Variants of an antibody Fv against an Activator of Hsp90 ATPase homologue 1/2-like protein

The target was Activator of Hsp90 ATPase homologue 1/2-like C-terminal domain-containing protein.

Target sequence: MEHEKKEITVKVQVNLSPHIVWEYWTDPEHIVNWNCASDDWHTPTAVNDLQQGGWFRWRMEAKDRSAGFDFEGRYDEIVPNEKIIYTMADGRRVKILFTNVDNNTLITETFDTETLNPADMQRAGWQAILDRFKYYVELNEK

Starting Fv, with heavy and light chains each numbered sequentially: VH: QVQLVQSGAEVKKPGSSVKVSCKASGGTSSILDAHWVRQAPGQGLEWIGRITQLFYIINYNQKFKGRATITADKSTSTAYMELSSLRSEDTAVYYCAREDVSGKNSLHYWGQGTLVTVSS VL: QIQLTQSPSSLSASVGDRVTITCSASSSIIYIYWYQQKPGKAPKAWIYYTNKLLSGVPSRFSGSGSGTDYTLTISSLQPEDFATYYCQQSFFGIWTFGGGTKVEIK

Here is the predicted structure of the unmutated complex.
Amino acid sequence: MEHEKKEITVKVQVNLSPHIVWEYWTDPEHIVNWNCASDDWHTPTAVNDLQQGGWFRWRMEAKDRSAGFDFEGRYDEIVPNEKIIYTMADGRRVKILFTNVDNNTLITETFDTETLNPADMQRAGWQAILDRFKYYVELNEK
Amino acid sequence: QVQLVQSGAEVKKPGSSVKVSCKASGGTSSILDAHWVRQAPGQGLEWIGRITQLFYIINYNQKFKGRATITADKSTSTAYMELSSLRSEDTAVYYCAREDVSGKNSLHYWGQGTLVTVSS
Amino acid sequence: QIQLTQSPSSLSASVGDRVTITCSASSSIIYIYWYQQKPGKAPKAWIYYTNKLLSGVPSRFSGSGSGTDYTLTISSLQPEDFATYYCQQSFFGIWTFGGGTKVEIK
Repeated sequence: MEHEKKEITVKVQVNLSPHIVWEYWTDPEHIVNWNCASDDWHTPTAVNDLQQGGWFRWRMEAKDRSAGFDFEGRYDEIVPNEKIIYTMADGRRVKILFTNVDNNTLITETFDTETLNPADMQRAGWQAILDRFKYYVELNEK
Repeated sequence: QVQLVQSGAEVKKPGSSVKVSCKASGGTSSILDAHWVRQAPGQGLEWIGRITQLFYIINYNQKFKGRATITADKSTSTAYMELSSLRSEDTAVYYCAREDVSGKNSLHYWGQGTLVTVSS
Repeated sequence: QIQLTQSPSSLSASVGDRVTITCSASSSIIYIYWYQQKPGKAPKAWIYYTNKLLSGVPSRFSGSGSGTDYTLTISSLQPEDFATYYCQQSFFGIWTFGGGTKVEIK
């Protein structure tokens, strides 16, 4: 079996400009509304020190009160409206690109995989959060 | 109400390994996020590591990195902690614990503890 | 990893005394957590988010502090407060405990 580090890329196109998408992606007041993979979860609080070397902490909880934890990371690189690179608390890296496509935004999110779950399951979970973000932004900017 | 039930006491020789289990019962969830904390006789609390279910994040106290292995089995709601290359100073009560799920971020639920004795 | 230093390591006090326990962090943190542990028992969560009492914790207990310096105070020590108290913090997935403060009733 290969022990190589692997990455998965998920993406979504949001029908709003990168500046608007960036505001919704980075503002704690918005993060608490979109950061979940399903309606069974919510993010009651978010702290986001958006600068290189800063960190974030998003409290994620199951609505049935069966589980909860802090999702945390440290920002390695931030290019406003274009790029975020952060390292998760377990050392996995995430790169997020906000690409202008005819005044819309293609969000490309590339993350290091873990070896416990199948790749398709990890992809589906991360993609679900992106899809929920798209829905949230487009609904609020009608 | 969630209850955390741990495996029984163990006596081990130096250089061997021990694997302690922690099973969640009494709740509605089959998934166990867990922390492992130990306490040597007459000593303070020492955090070993944790595992979370949502992103399968595993973190270790640097002191134990390389010797401790934390795993979980979702189908049985059981978490495990294995400590290798045991020494006499690893003699301790090993606890599993779980965070308060209502945003308090404290270790609210504790197992009964597992005494591991390392002697030659 | 952030280190927590508790002071004192032990103390003796009389019923009715005001007791203060300190916890100093090696770098700035946002919140401190406190645990009470009685001999032979698992620890109990006691104070969360620096100054909020868990359910059932008597109002004579209080927490305060910010940055690197935090305190737990018992305004009027009672016989049932005989225990060891631990501070704890978490940052970036890593949890640390202080060394503990044993409170003995004279």

All structures and binding outcomes described here were computed rather than measured.

The first trial changed light isoleucine 32 to leucine in CDR-L1, and predicted affinity stayed about the same. Neither side chain made steady contact with the target, consistent with a neutral swap between similar hydrophobic residues. The starting design remained the template, the best design so far.

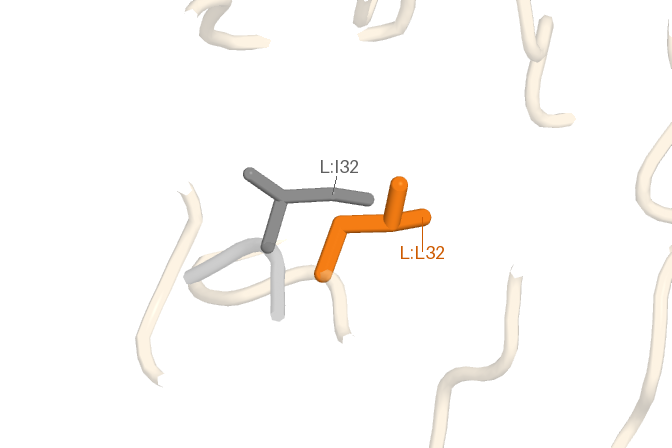
Light isoleucine 32 (old side chain, gray) to leucine (new, orange), with no target residue (otherwise blue) near enough to draw. Here and below, any dashes link polar atoms that lie close in one sampled model; the text goes by what most predictions agree on, which may be fewer bonds.

With heavy glycine 103 to leucine in CDR-H3, the design was predicted to bind better and became the template. The glycine backbone had hydrogen-bonded to target Glu61, whereas leucine had no steady partner. Nearby, heavy Val101 gained a backbone hydrogen bond to target Arg59 and contact with Glu61, while heavy Lys104 met Arg59 and heavy Asn105 lost its hydrogen bond to it. The benefit may therefore have come indirectly, through rearrangement of the loop.

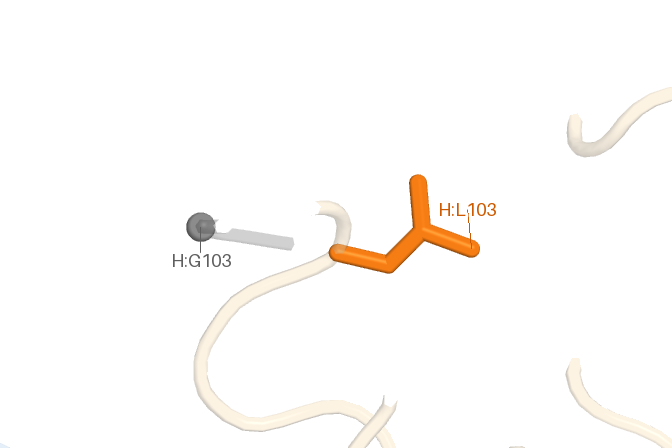
Heavy glycine 103 to leucine, with the old binder laid onto the new pose and no target residue near enough to draw.

Changing heavy phenylalanine 55 to glycine in CDR-H2 made the design far less likely to bind, by the model. The ring had rested among target Met60, Phe69, Phe71, Met88 and Trp126, with the backbone hydrogen-bonded to target Arg92. The variant could not be placed reliably, plausibly because glycine left this hydrophobic pocket empty and loosened the loop.

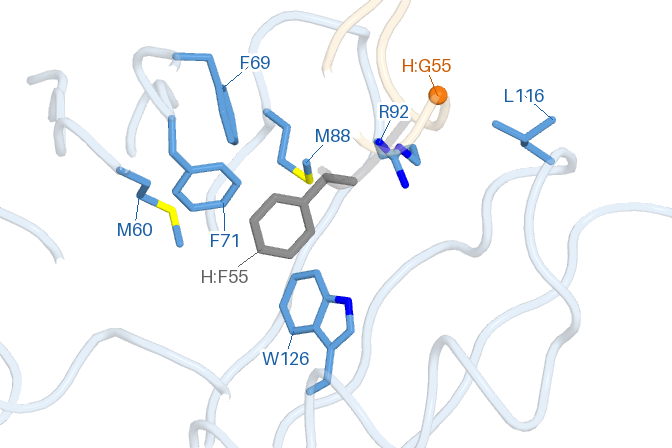
Heavy phenylalanine 55 to glycine, laid onto the earlier pose, with target Met60, Phe69, Phe71, Met88 and Trp126.

The next edit, light isoleucine 30 to glutamate in CDR-L1, increased predicted affinity and was carried forward. Isoleucine had lain against target Trp55; glutamate instead formed a salt bridge with target Arg57. Pairing with that positive charge was apparently worth more than the hydrophobic contact it replaced.

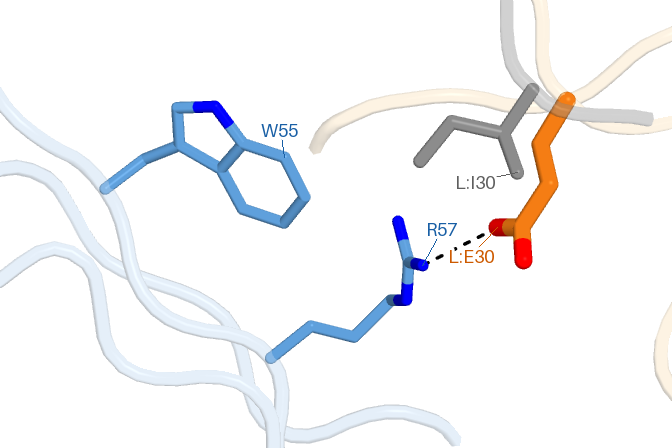
Light isoleucine 30 to glutamate, beside target Trp55 and Arg57.

Heavy alanine 34 to valine in CDR-H1 was combined with heavy lysine 104 to arginine in CDR-H3, and the predicted effect was positive. Position 34 had no steady target contact before or after. Lysine had lain along target Arg59; arginine kept that contact, reached target Pro44 and formed a salt bridge with target Glu61, although its charge came close to that of Arg59. Both edits entered the template, and neither could be credited alone.

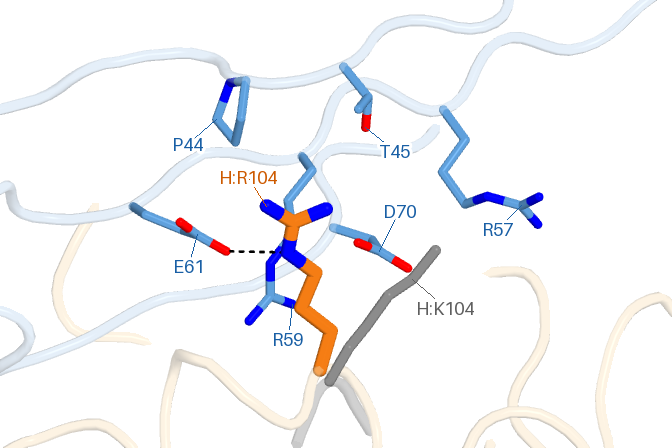
Heavy lysine 104 to arginine, near target Pro44, Arg59 and Glu61.

A variant carrying heavy threonine 52 to valine in CDR-H2 was predicted to bind worse. Both residues touched target Phe69, but heavy Ile57 lost contact with target Phe71. Because valine resembles threonine in shape but lacks its hydroxyl, that group may have helped position the loop.

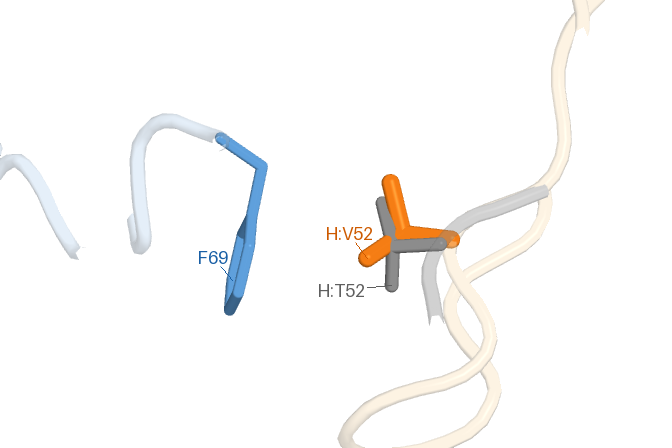
Heavy threonine 52 to valine, beside target Phe69.

Heavy arginine 104 to aspartate sharply decreased predicted affinity. Arginine had contacted target Pro44 and Arg59 and paired with Glu61, whereas aspartate only grazed the latter two. A short, negative side chain probably offered too little reach and the wrong charge for Glu61, even with the positive Arg59 nearby.

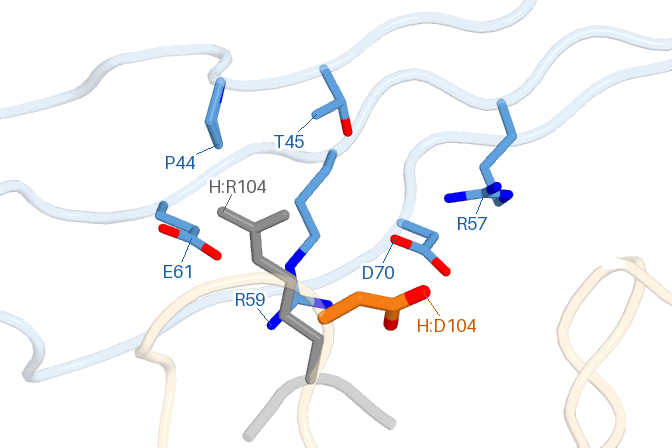
Heavy arginine 104 to aspartate, near target Pro44, Arg59 and Glu61.

Heavy leucine 103 to glycine and heavy arginine 104 to lysine together made the design more likely to bind, by the model, returning both starting residues to the template. Neither residue at 103 held steady target contact. Lysine gave up target Pro44 but kept the Arg59 contact and Glu61 salt bridge without the close approach of like charges. Elsewhere, heavy Val2, Ile31 and Phe55 gained contact with target Ser66, Ala67 and Met88, respectively. Heavy Phe55 and Ile57 left target Phe69, and heavy Arg98 lost its hydrogen bond to the Ser66 backbone.

Reduced repulsion may have contributed, but the edits were not separated. Since leucine had earlier been favored at 103, this trial did not establish that glycine was better there.

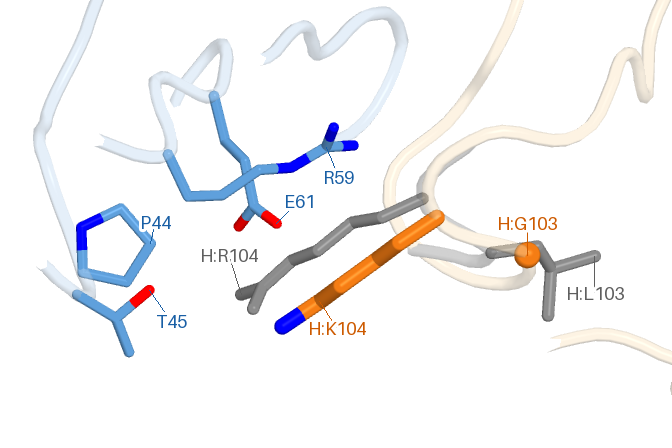
Heavy leucine 103 to glycine and arginine 104 to lysine, with target Pro44, Thr45, Arg59 and Glu61.

In CDR-H2, heavy tyrosine 56 to serine with heavy asparagine 59 to histidine was predicted to be severely damaging. Tyrosine had covered target loop residues Glu114, Leu116 and Asn117, and asparagine had hydrogen-bonded to the backbone of target Ala89. No dependable binding arrangement emerged for the variant. Loss of the broad aromatic surface, disruption of the hydrogen bond, or both could have been responsible.

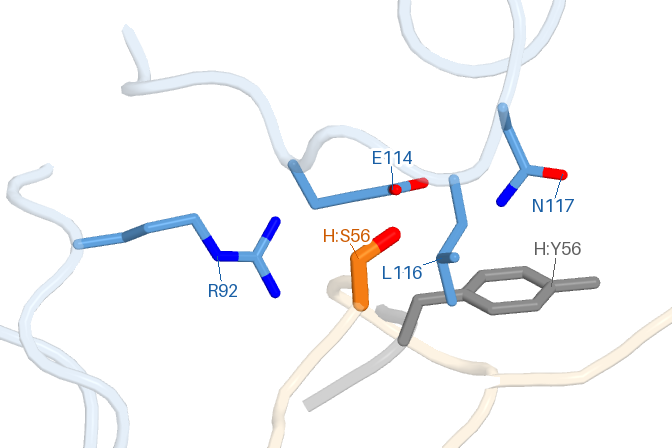
Heavy tyrosine 56 to serine, laid onto the earlier pose, with target Arg92, Glu114, Leu116 and Asn117.

For heavy aspartate 33 to phenylalanine in CDR-H1, the predicted effect was strongly negative. Aspartate had touched target Ala67, and the ring additionally reached Trp41 and Phe69. Heavy Phe55 also gained Phe69 but lost target Met88, while heavy Ile31 lost Ala67 and light Phe92 lost target Trp55. The added bulk may have made its contacts at the expense of neighboring residues.

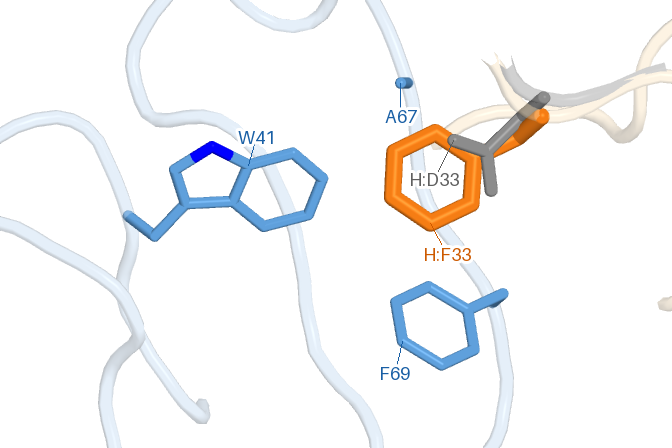
Heavy aspartate 33 to phenylalanine, with target Trp41, Ala67 and Phe69.

The following trial paired heavy isoleucine 57 to glycine in CDR-H2 with light phenylalanine 92 to leucine in CDR-L3, and predicted affinity fell steeply. Isoleucine had fitted against target Phe71, Met88 and Asp90; glycine offered only a backbone hydrogen bond to Asp90. Leucine preserved the interactions with target Glu72 and Gly73 but not those with Trp55, Arg74 and Ala89. The binder also shifted on the target, suggesting that one or both larger side chains had helped seat it.

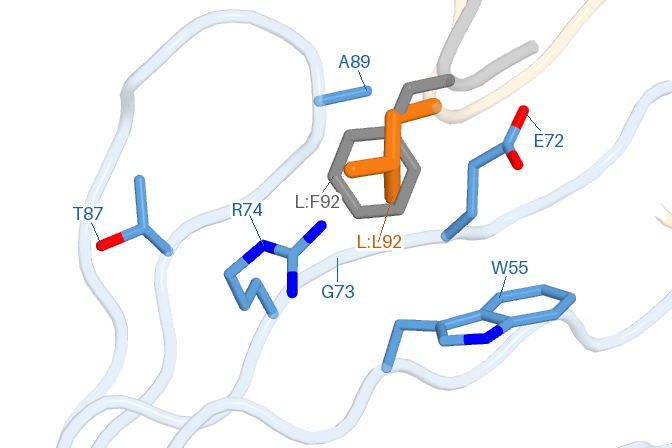
Light phenylalanine 92 to leucine, with target Trp55, Glu72, Gly73, Arg74 and Ala89.

With heavy phenylalanine 55 to leucine, the design was predicted to bind much worse. Leucine kept the backbone hydrogen bond to target Arg92 and contact with Phe71, and it picked up Phe69. However, it did not reach target Met60, Met88 or the helix residues Trp126 and Ile129. Hydrophobic character alone seemed insufficient, and the pocket probably needed the size and flat shape of the ring.

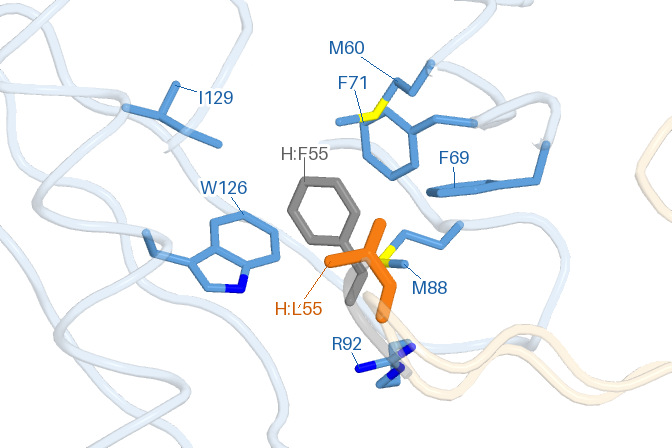
Heavy phenylalanine 55 to leucine, among target Met60, Phe69, Phe71, Met88, Trp126 and Ile129.

Heavy isoleucine 57 to phenylalanine was predicted to be highly damaging. The ring retained contact with target Phe71, Met88 and Asp90 and added Phe69, so its own contacts did not explain the result. Although hydrogen bonds appeared elsewhere, heavy Leu54, Ile31 and Val2 parted from target Met60, Ala67 and Ser66, respectively. The larger residue may have disturbed the surrounding fit.

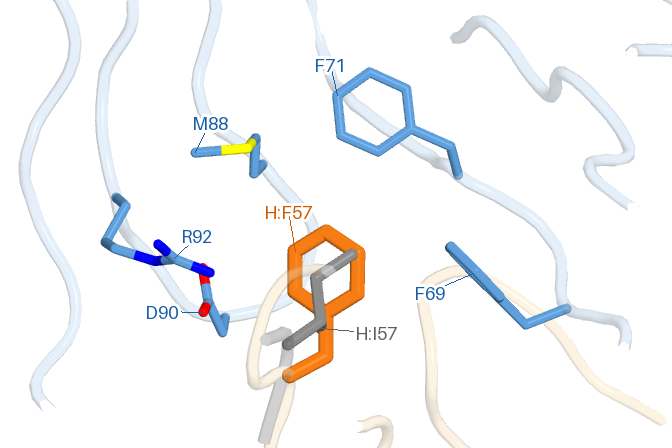
Heavy isoleucine 57 to phenylalanine, with target Phe69, Phe71, Met88 and Asp90.

Light phenylalanine 92 to tryptophan was predicted to be tolerated, with no clear gain, and the template kept phenylalanine. Tryptophan preserved the backbone hydrogen bond to target Glu72 and still covered Gly73, Arg74 and Ala89, though it no longer pressed against Trp55 or Glu72. A different aromatic ring could apparently serve on this stretch of target strand.

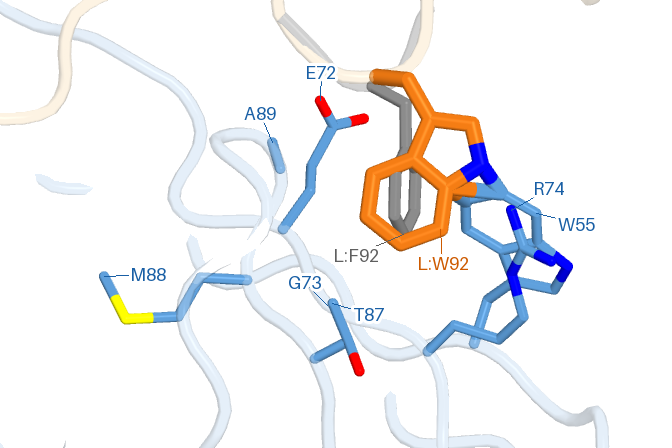
Light phenylalanine 92 to tryptophan, with target Trp55, Glu72, Gly73, Arg74 and Ala89.

Changing heavy isoleucine 31 to asparagine in CDR-H1 decreased predicted affinity. Isoleucine had nestled against target Trp41 and Ala67, whereas asparagine merely brushed Ser66 and Ala67. The polar amide was probably a poorer match for this nonpolar patch, and new hydrogen bonds elsewhere, to target Arg92 and Asn117, did not compensate.

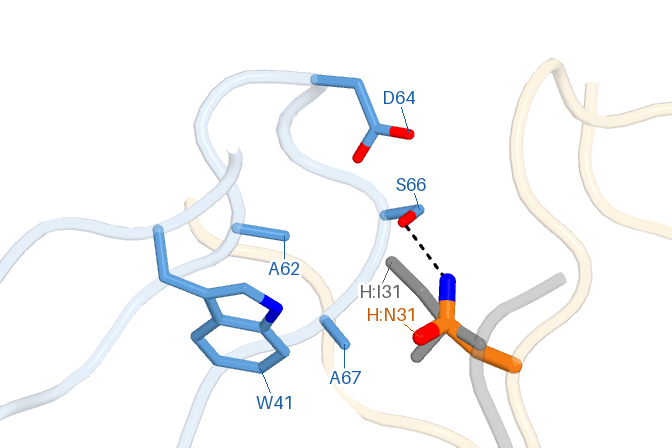
Heavy isoleucine 31 to asparagine, near target Trp41, Ser66 and Ala67.

Heavy serine 102 to tryptophan in CDR-H3, together with light phenylalanine 92 to threonine, left the design much less likely to bind, by the model. Tryptophan lay against target Arg65, which serine had scarcely reached. Threonine kept only target Trp55, losing Gly73, Arg74, Ala89 and Glu72, including the backbone hydrogen bond. These losses suggested a cost for removing the light-chain ring, although the tryptophan might also have been harmful.

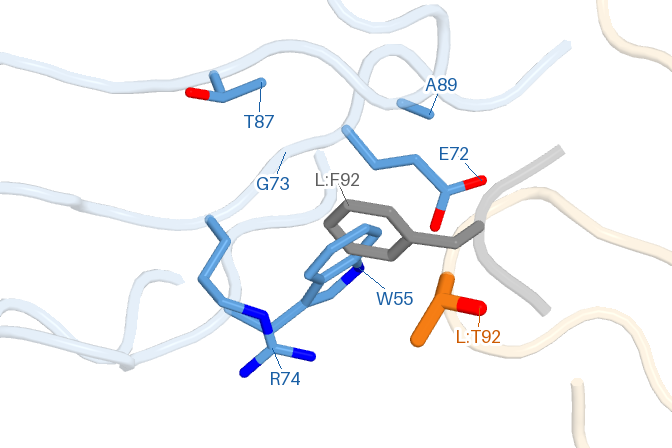
Light phenylalanine 92 to threonine, with target Trp55, Glu72, Gly73, Arg74 and Ala89.

Combining heavy isoleucine 57 to asparagine with heavy valine 101 to arginine in CDR-H3 had a large negative predicted effect. Asparagine touched and hydrogen-bonded to target Asp90 but lost Phe71 and Met88. Arginine, like valine, contacted target Glu61 and Arg65, adding a salt bridge to the former while bringing like charge near the latter. Lost hydrophobic contact, repulsion, or both may have outweighed the new polar interactions.

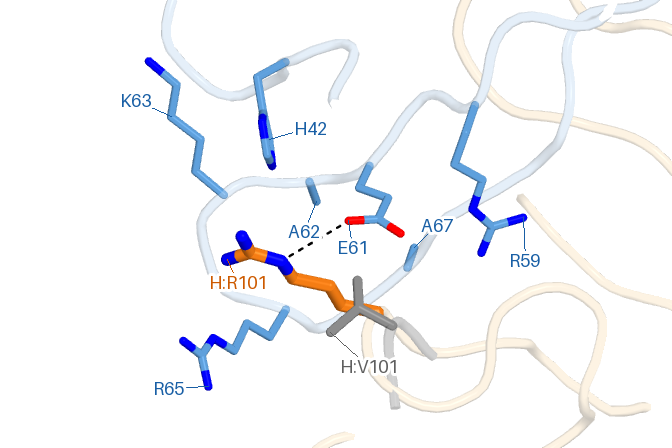
Heavy valine 101 to arginine, near target Arg59, Glu61 and Arg65.

The best design was the template established in the eighth trial. It differed from the start only by light isoleucine 30 to glutamate and heavy alanine 34 to valine, yet was predicted to bind far better, with a confidently modelled interface.

Final sequence: VH: QVQLVQSGAEVKKPGSSVKVSCKASGGTSSILDVHWVRQAPGQGLEWIGRITQLFYIINYNQKFKGRATITADKSTSTAYMELSSLRSEDTAVYYCAREDVSGKNSLHYWGQGTLVTVSS VL: QIQLTQSPSSLSASVGDRVTITCSASSSIEYIYWYQQKPGKAPKAWIYYTNKLLSGVPSRFSGSGSGTDYTLTISSLQPEDFATYYCQQSFFGIWTFGGGTKVEIK

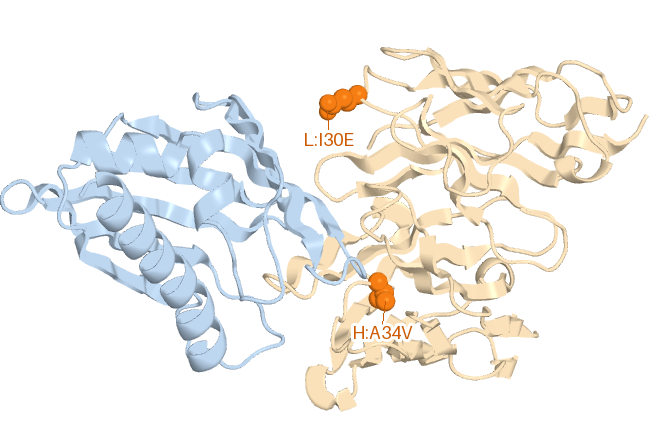
The final complex, with the target pale blue, the binder pale orange and the changed side chains, light Glu30 and heavy Val34, as orange spheres.

Overall, the predictions favored a hydrophobic CDR-H2 anchor, with heavy Phe55 filling the pocket formed by target Met60, Phe71, Met88, Trp126 and Ile129. Around it they preferred threonine at heavy 52, branched aliphatic isoleucine at heavy 31 and 57, and compact aspartate at heavy 33. Heavy Leu54 added nonpolar contact but was never varied, and heavy Tyr56 and Asn59 were supported only as a pair. In the light chain, the predictions favored an aromatic residue at 92, lying along target Glu72 to Arg74, and an acidic residue at 30, facing target Arg57. A long, positive side chain at heavy 104 suited target Glu61. The preference at heavy 103 and the separate contribution of heavy Val34 remained unresolved.

The predictions argued against shrinking heavy 55, placing phenylalanine at heavy 33 or 57, removing the hydroxyl at heavy 52, making heavy 31 polar or making heavy 104 acidic. Small or polar residues at heavy 57 and nonaromatic residues at light 92 also appeared unfavorable, although they were tried only alongside other edits.